Scientist: The target is a bacterial transferase family hexapeptide repeat protein.

Target sequence: MGDHACLSEGVDCYCVDKIRIGAHSTISQYSFLCSASHDYTQAAMPLVTAPITIGEWVWITADVFVGPGVTIGDGAVVTARSSVFSDLPQWMVAKGNPAAPVKRREFKSEENGAD

Starting minibinder: SRQREIREYQAMMARMRQMFAMVEEVYDDDLREAREAAGGDRAAIRETKEDRREYRADYESMMARFSSIIAALRS

Folding the sequences together gives this model.
Amino acid sequence: MGDHACLSEGVDCYCVDKIRIGAHSTISQYSFLCSASHDYTQAAMPLVTAPITIGEWVWITADVFVGPGVTIGDGAVVTARSSVFSDLPQWMVAKGNPAAPVKRREFKSEENGAD
Amino acid sequence: SRQREIREYQAMMARMRQMFAMVEEVYDDDLREAREAAGGDRAAIRETKEDRREYRADYESMMARFSSIIAALRS
Repeated sequence: MGDHACLSEGVDCYCVDKIRIGAHSTISQYSFLCSASHDYTQAAMPLVTAPITIGEWVWITADVFVGPGVTIGDGAVVTARSSVFSDLPQWMVAKGNPAAPVKRREFKSEENGAD
Repeated sequence: SRQREIREYQAMMARMRQMFAMVEEVYDDDLREAREAAGGDRAAIRETKEDRREYRADYESMMARFSSIIAALRS
């Protein structure tokens, strides 16, 4: 885990493969980082694993699921109850089940350079 | 050092305030879209309000946690 990464109570990490959490990232209560799953479409239900990489300054809020092989870019925010099954770009808000990045509708990046 | 640690948590709180403002705008836009949909999407409005309520509770909890850590470092 990176410097000052914070995990709240009830956070579950199923670390069959690597889970990396960048500095200053926060993972809130009852979120689940799962680096493994079973392929239920096959009778033997083989274990499928892939690493999870969470960037720096990421905020994963309450009750979020992150599946195997997901990379969440620096500065991303994942809103409550989201389920992340694919990579999320840096500095974006993502929400939903399945989670998708949500850009601000009023793109104001020229405003004092704040965005 | 304890002072460095305090500054780190203060920076995380400041960043979280920025993220909170962005998330609020996302929920405001989603509510606007749900209300403007043909016939109004009442289920989407309700679900968005419930999700907003949960993330706000999470924000308050995390800010309180960081404040408590800072207070402990100062004592």

Colleague: All structures and outcomes here come from comparing computed models of the complex, and none is measured.

Scientist: Is predicted binding lower or higher after the binder replacement D29V?

Colleague: Lower. D29, on helix 1, has no steady target contact, and the variant cannot be placed reliably, so contacts don't explain the loss.

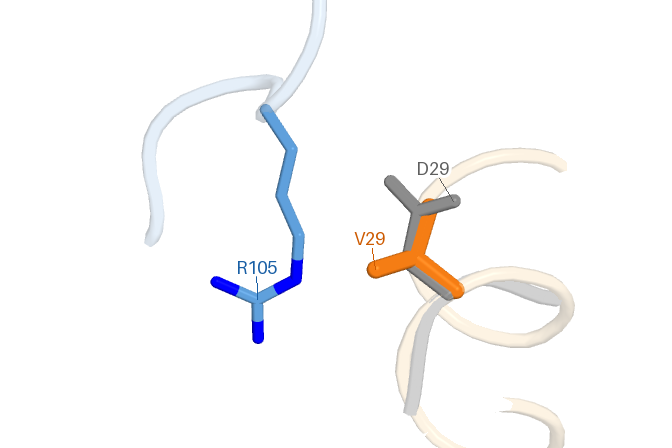
D29V overlaid on the earlier pose near target R105, with the old side chain gray, the new one orange and the target's blue. These views use one predicted model apiece and draw its polar contacts as dashes; only those that persist from model to model count as bonds in the text.

Scientist: Tighter or looser after Y59I?

Colleague: Looser, by prediction. Binder Y59, on helix 2, rests against target W59, while the isoleucine variant has no dependable pose. A smaller, branched side chain may cover that flat ring poorly.

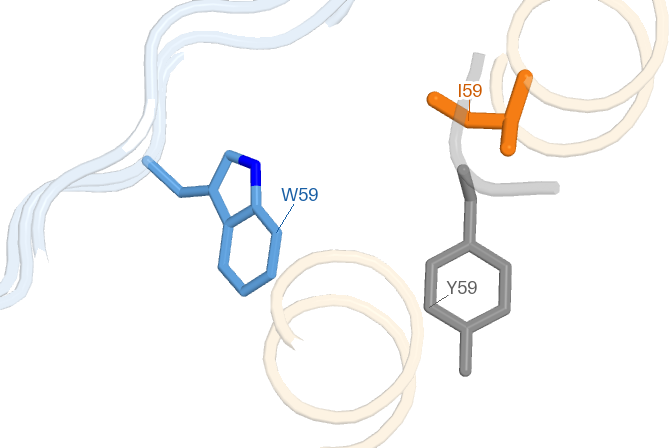
Binder Y59I beside target W59.

Scientist: Does R4Y make it bind better?

Colleague: No, it is predicted to bind worse. R4, early in helix 1, only grazes target D3 and H4. The variant's placement is uncertain, leaving the cause unclear.

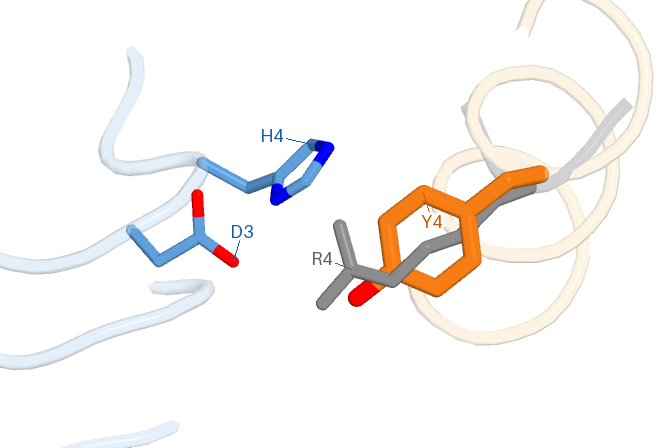
R4Y overlaid on the earlier pose near target D3 and H4.

Scientist: Is D58L likely to reinforce the interaction?

Colleague: No, it likely undermines it. D58, on helix 2, hydrogen-bonds to target S28 and the A62 backbone, and lies against T61 and A62. Leucine yields no trustworthy pose; perhaps its nonpolar bulk fits badly among these polar groups.

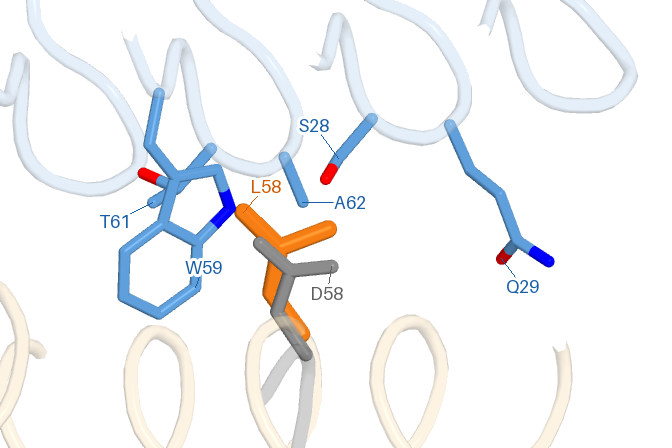
D58L overlaid on the earlier pose near target S28, T61 and A62.

Scientist: Would it bind better or worse after R4E?

Colleague: Neither; predicted binding is similar, so the start remains the incumbent. Glutamate gives up arginine's faint contacts, while binder E25 gains a salt bridge to target R105. Charge at position 4 seems to matter little.

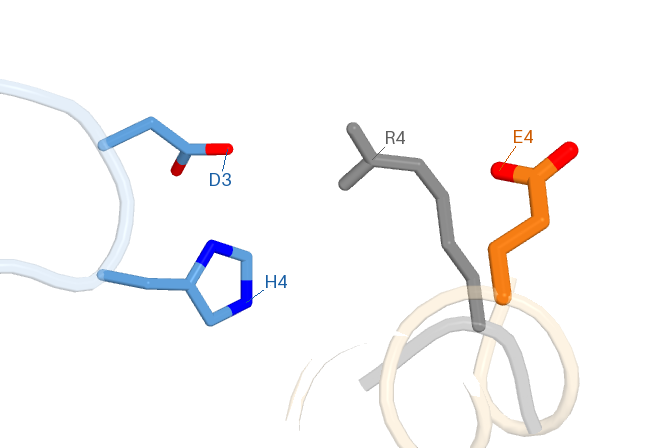
R4E near target D3 and H4.

Scientist: Is binding lower or higher after Y55F?

Colleague: Far higher in the prediction, making this the incumbent. On helix 2, tyrosine only brushes target A80, whereas phenylalanine packs against target W59 and T61. Losing the hydroxyl probably lets the ring settle there without burying a polar group. Binder E25 and V26 also gain contact with target K103, E25 through a salt bridge.

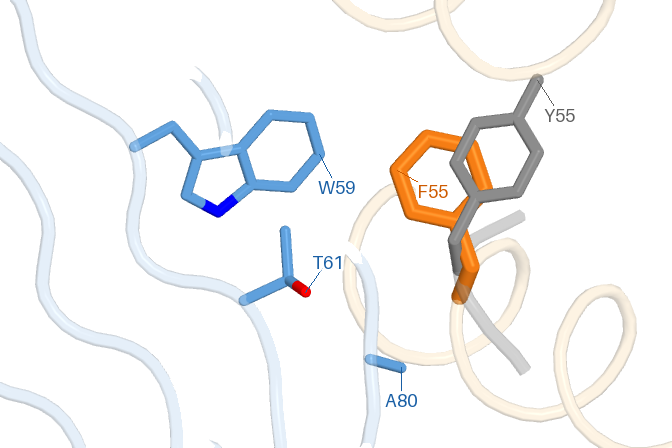
Y55F with target W59, T61 and A80.

Scientist: With F55 carried forward, tighter or looser after M16W?

Colleague: Much looser, as modelled. M16, on helix 1, sits against target T26 and W59. Tryptophan contacts target W57, W59, V77 and W91 and hydrogen-bonds to the W57 backbone, but the binder shifts, losing the hydrogen bonds from its E5 and E8 to target H4 and H24. The large ring seems to fit only by displacing the helix.

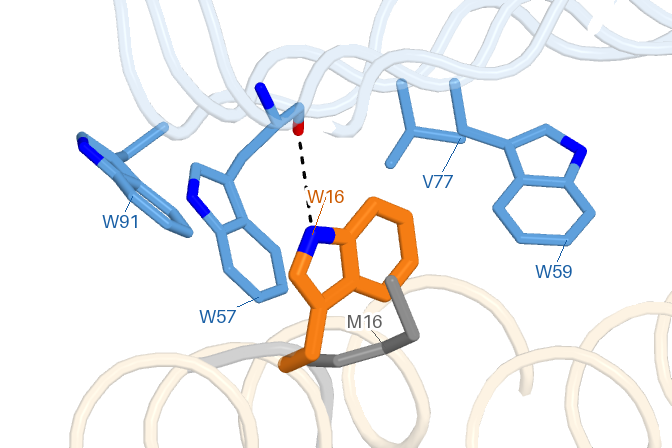
M16W with target W57, W59, V77 and W91, the old binder overlaid on the new pose.

Scientist: Does M16L improve binding?

Colleague: No, predicted binding stays about the same, and the incumbent keeps methionine. Leucine loses target T26 but retains W59, and binder F66 gains contact with target C6. A similarly sized hydrophobic residue appears sufficient.

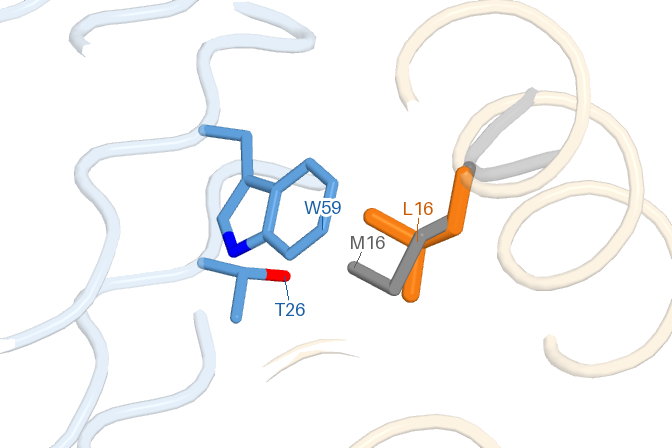
M16L with target T26 and W59.

Scientist: Is E54N likely to reinforce the interaction?

Colleague: No, it likely undermines it severely. E54, on helix 2, lies against target A62, D63 and A80, despite sharing D63's negative charge. Asparagine merely skims target R81, and binder D58 loses contact with target W59. Glutamate's reach may be worth more than relief from repulsion.

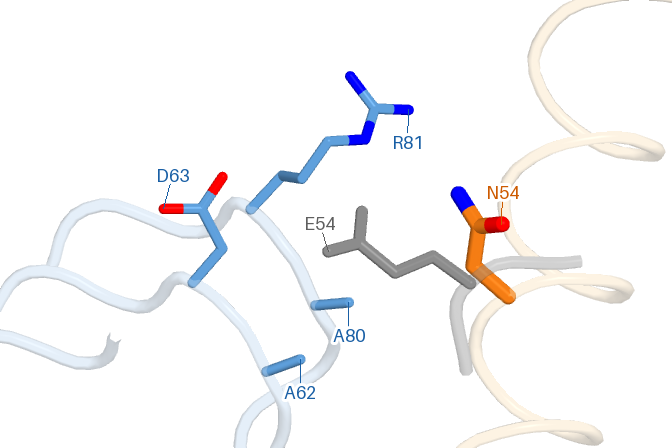
E54N with target A62, D63, A80 and R81.

Scientist: Better or worse after D58A?

Colleague: Neither; binding is expected to be similar, and D58 stays. Alanine loses the hydrogen bonds to target S28 and A62 and hardly reaches the surface. Those bonds therefore look dispensable, which suggests that leucine's trouble is its bulk.

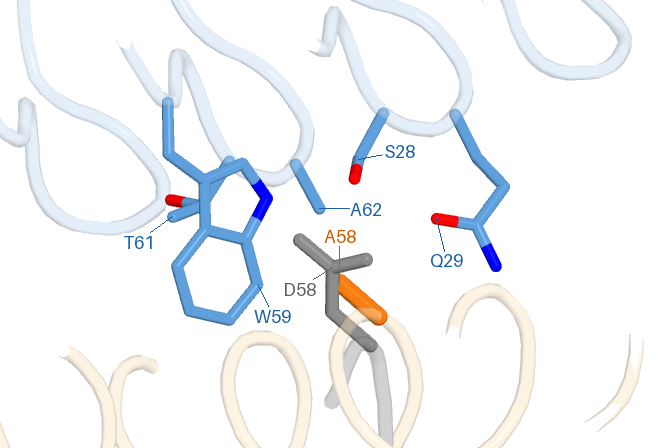
D58A with target S28, Q29, W59, T61 and A62.

Scientist: Is binding lower or higher after M19L?

Colleague: Lower, as computed. M19, on helix 1, spans target W59, G75 and V77, while leucine misses G75. Methionine's longer, unbranched chain probably follows this surface more closely.

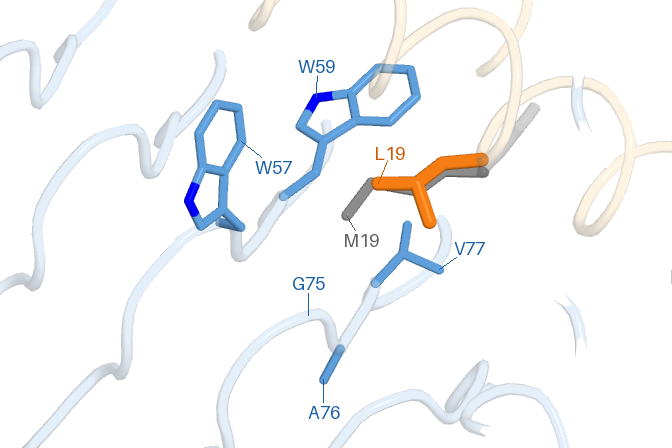
M19L with target W59, G75 and V77.

Scientist: Tighter or looser after Q18L?

Colleague: Neither, really, in the prediction, so Q18 stays on helix 1. It hydrogen-bonds to target R105 and touches F107, whereas leucine makes no lasting contact. Those interactions apparently add little in this design.

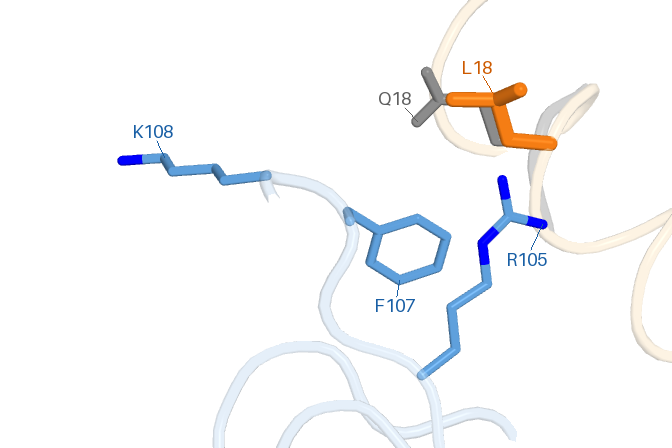
Q18L with target R105, F107 and K108.

Scientist: Does E8H make it bind better?

Colleague: No, modelled binding gets worse. E8, on helix 1, leans on target H4 and hydrogen-bonds to H24. Histidine touches both but loses the bond, suggesting that a carboxylate is the better partner for these histidines.

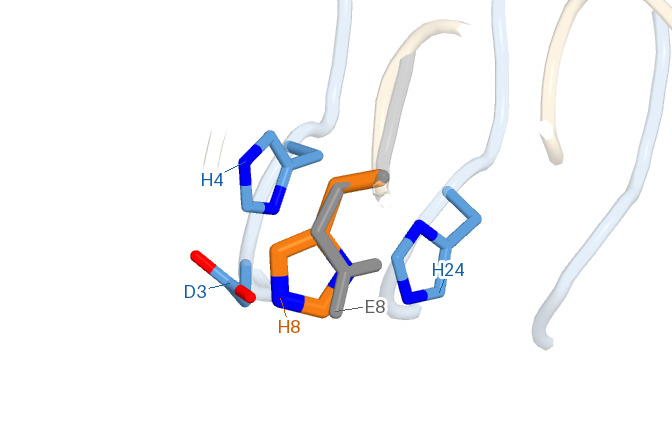
E8H with target D3, H4 and H24.

Scientist: Are R15K and F66L together likely to reinforce the interaction?

Colleague: No, they likely undermine it. R15, on helix 1, contacts target W57 and W91 and hydrogen-bonds to the G75 backbone; lysine instead meets W91 and F107. F66, on helix 2, grazes target C6 and T26, while leucine sits against W57. The binder shifts and loses its bonds to target H4 and H24. This step cannot assign the loss to either replacement.

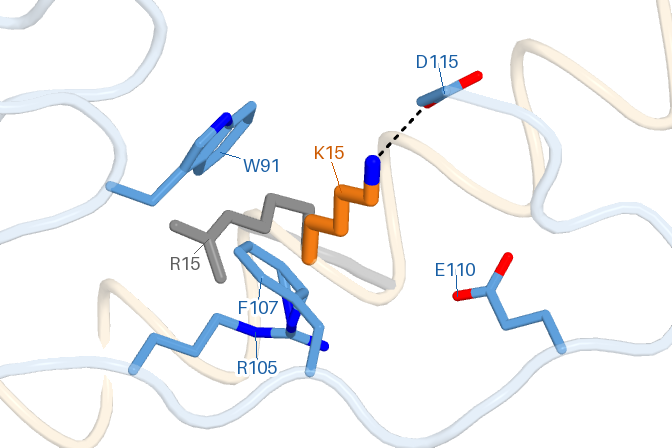
R15K with target W91, R105 and F107, the old binder overlaid on the new pose.

Scientist: Would it bind better or worse after M16Y?

Colleague: Far worse, the prediction says. Tyrosine keeps methionine's partners, target T26 and W59, adds W57, and hydrogen-bonds to H24 and T26. However, binder M19, V23 and E25 lose packing against target G75, T79 and K103, respectively. As with tryptophan, an aromatic ring here seems to disturb the rest of helix 1.

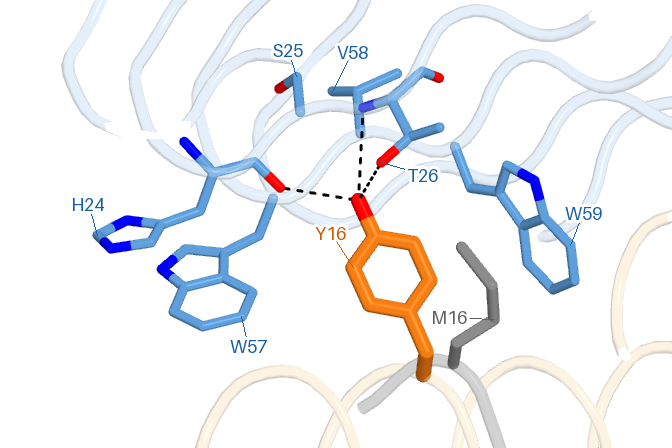
M16Y with target H24, T26, W57 and W59.

Scientist: Is binding lower or higher after M16V with V23T?

Colleague: Predicted to be far lower. Valine trades target T26 and W59 for W57. Further along helix 1, V23 contacts target V77, T79 and V93, while threonine keeps only V93. The pose moves, breaking the bonds to target H4 and H24. Shorter reach at 16, added polarity at 23, or both could be responsible.

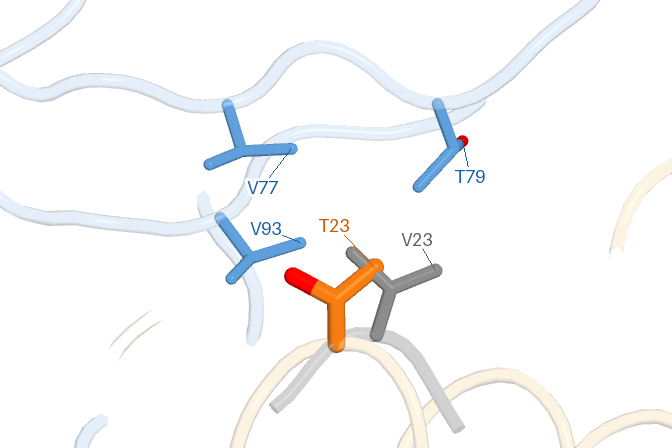
V23T with target V77, T79 and V93.

Scientist: Tighter or looser after M22D?

Colleague: Tighter, as modelled, and it becomes the incumbent. M22, on helix 1, lies against target V93, K103, R105 and F107. Aspartate keeps K103 and forms a salt bridge with R105, which binder M19 now also touches. A negative charge plausibly suits this basic patch.

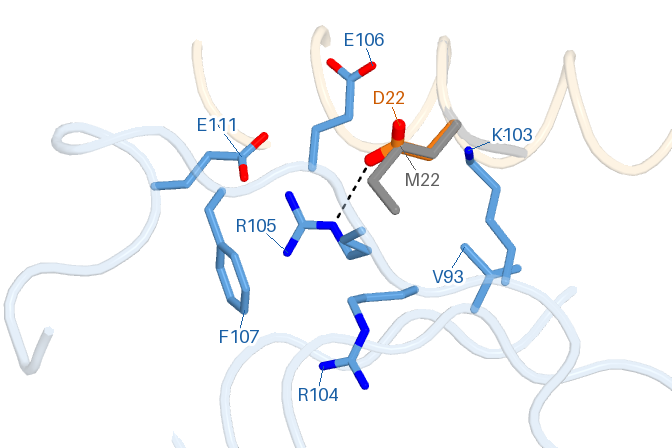
M22D with target V93, K103, R105 and F107.

Scientist: On top of F55 and D22, do R15N and Y59W improve binding?

Colleague: Yes, predicted binding goes up, and both join the incumbent. Asparagine keeps arginine's contact with target W57 and adds hydrogen bonds to that residue's backbone and to target R105. The binder's new tryptophan rests on target W59, as tyrosine does. Binder Q18 gains hydrogen bonds to target R105 and the E106 backbone, though binder D22 loses its R105 salt bridge. Removing a positive charge near R105 or broadening the ring could help, but this step doesn't separate them.

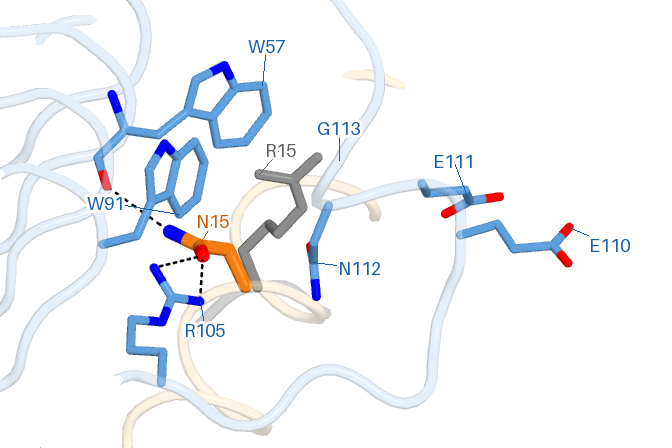
R15N with target W57, W91 and R105.

Scientist: Are D58R and R65K likely to reinforce the interaction?

Colleague: No, they likely undermine it greatly. Arginine at 58 retains only target A62 and loses aspartate's hydrogen bonds. R65, also on helix 2, skims target C6, L7 and S8, while lysine has no steady partner. Binder D51 and E54 lose packing against target R81 and D63, respectively. Crowding at 58 would fit the leucine and alanine results, though R65K may contribute.

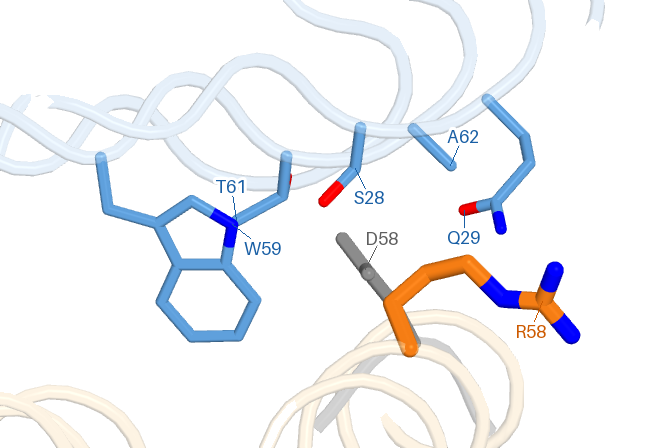
D58R with target S28, W59, T61 and A62.

Scientist: Which design ranks highest overall?

Colleague: The one carrying R15N, M22D, Y55F and Y59W. It is predicted to bind far better than the start, with a confidently modelled interface.

Its sequence: SRQREIREYQAMMANMRQMFADVEEVYDDDLREAREAAGGDRAAIRETKEDRREFRADWESMMARFSSIIAALRS

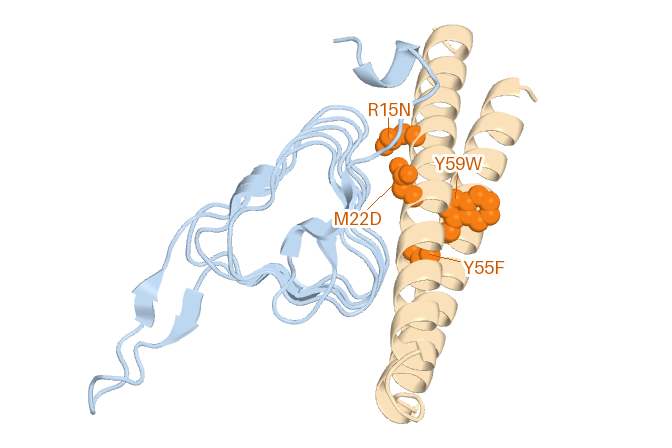
The final complex, with the target pale blue, the binder pale orange and side chains that differ from the start as orange spheres.

Scientist: What does this target want from a binder?

Colleague: The predictions favor hydrophobic packing around target W59: phenylalanine at binder position 55, an aromatic at 59, methionine at 19, and methionine or leucine at 16. Binder V23 extends that surface to target V77, T79 and V93.

Around this core they favor acidic binder residues: E8 for target H24, D22 beside target K103 and R105, and E54 reaching target A62 and A80. Binder N15 hydrogen-bonds to target W57 and R105, though its benefit appears only in combination with Y59W.

They argue against aromatics at binder position 16, leucine at 19, isoleucine at 59 and asparagine at 54. At 58 they favor a short side chain, aspartate or alanine, over a bulkier one.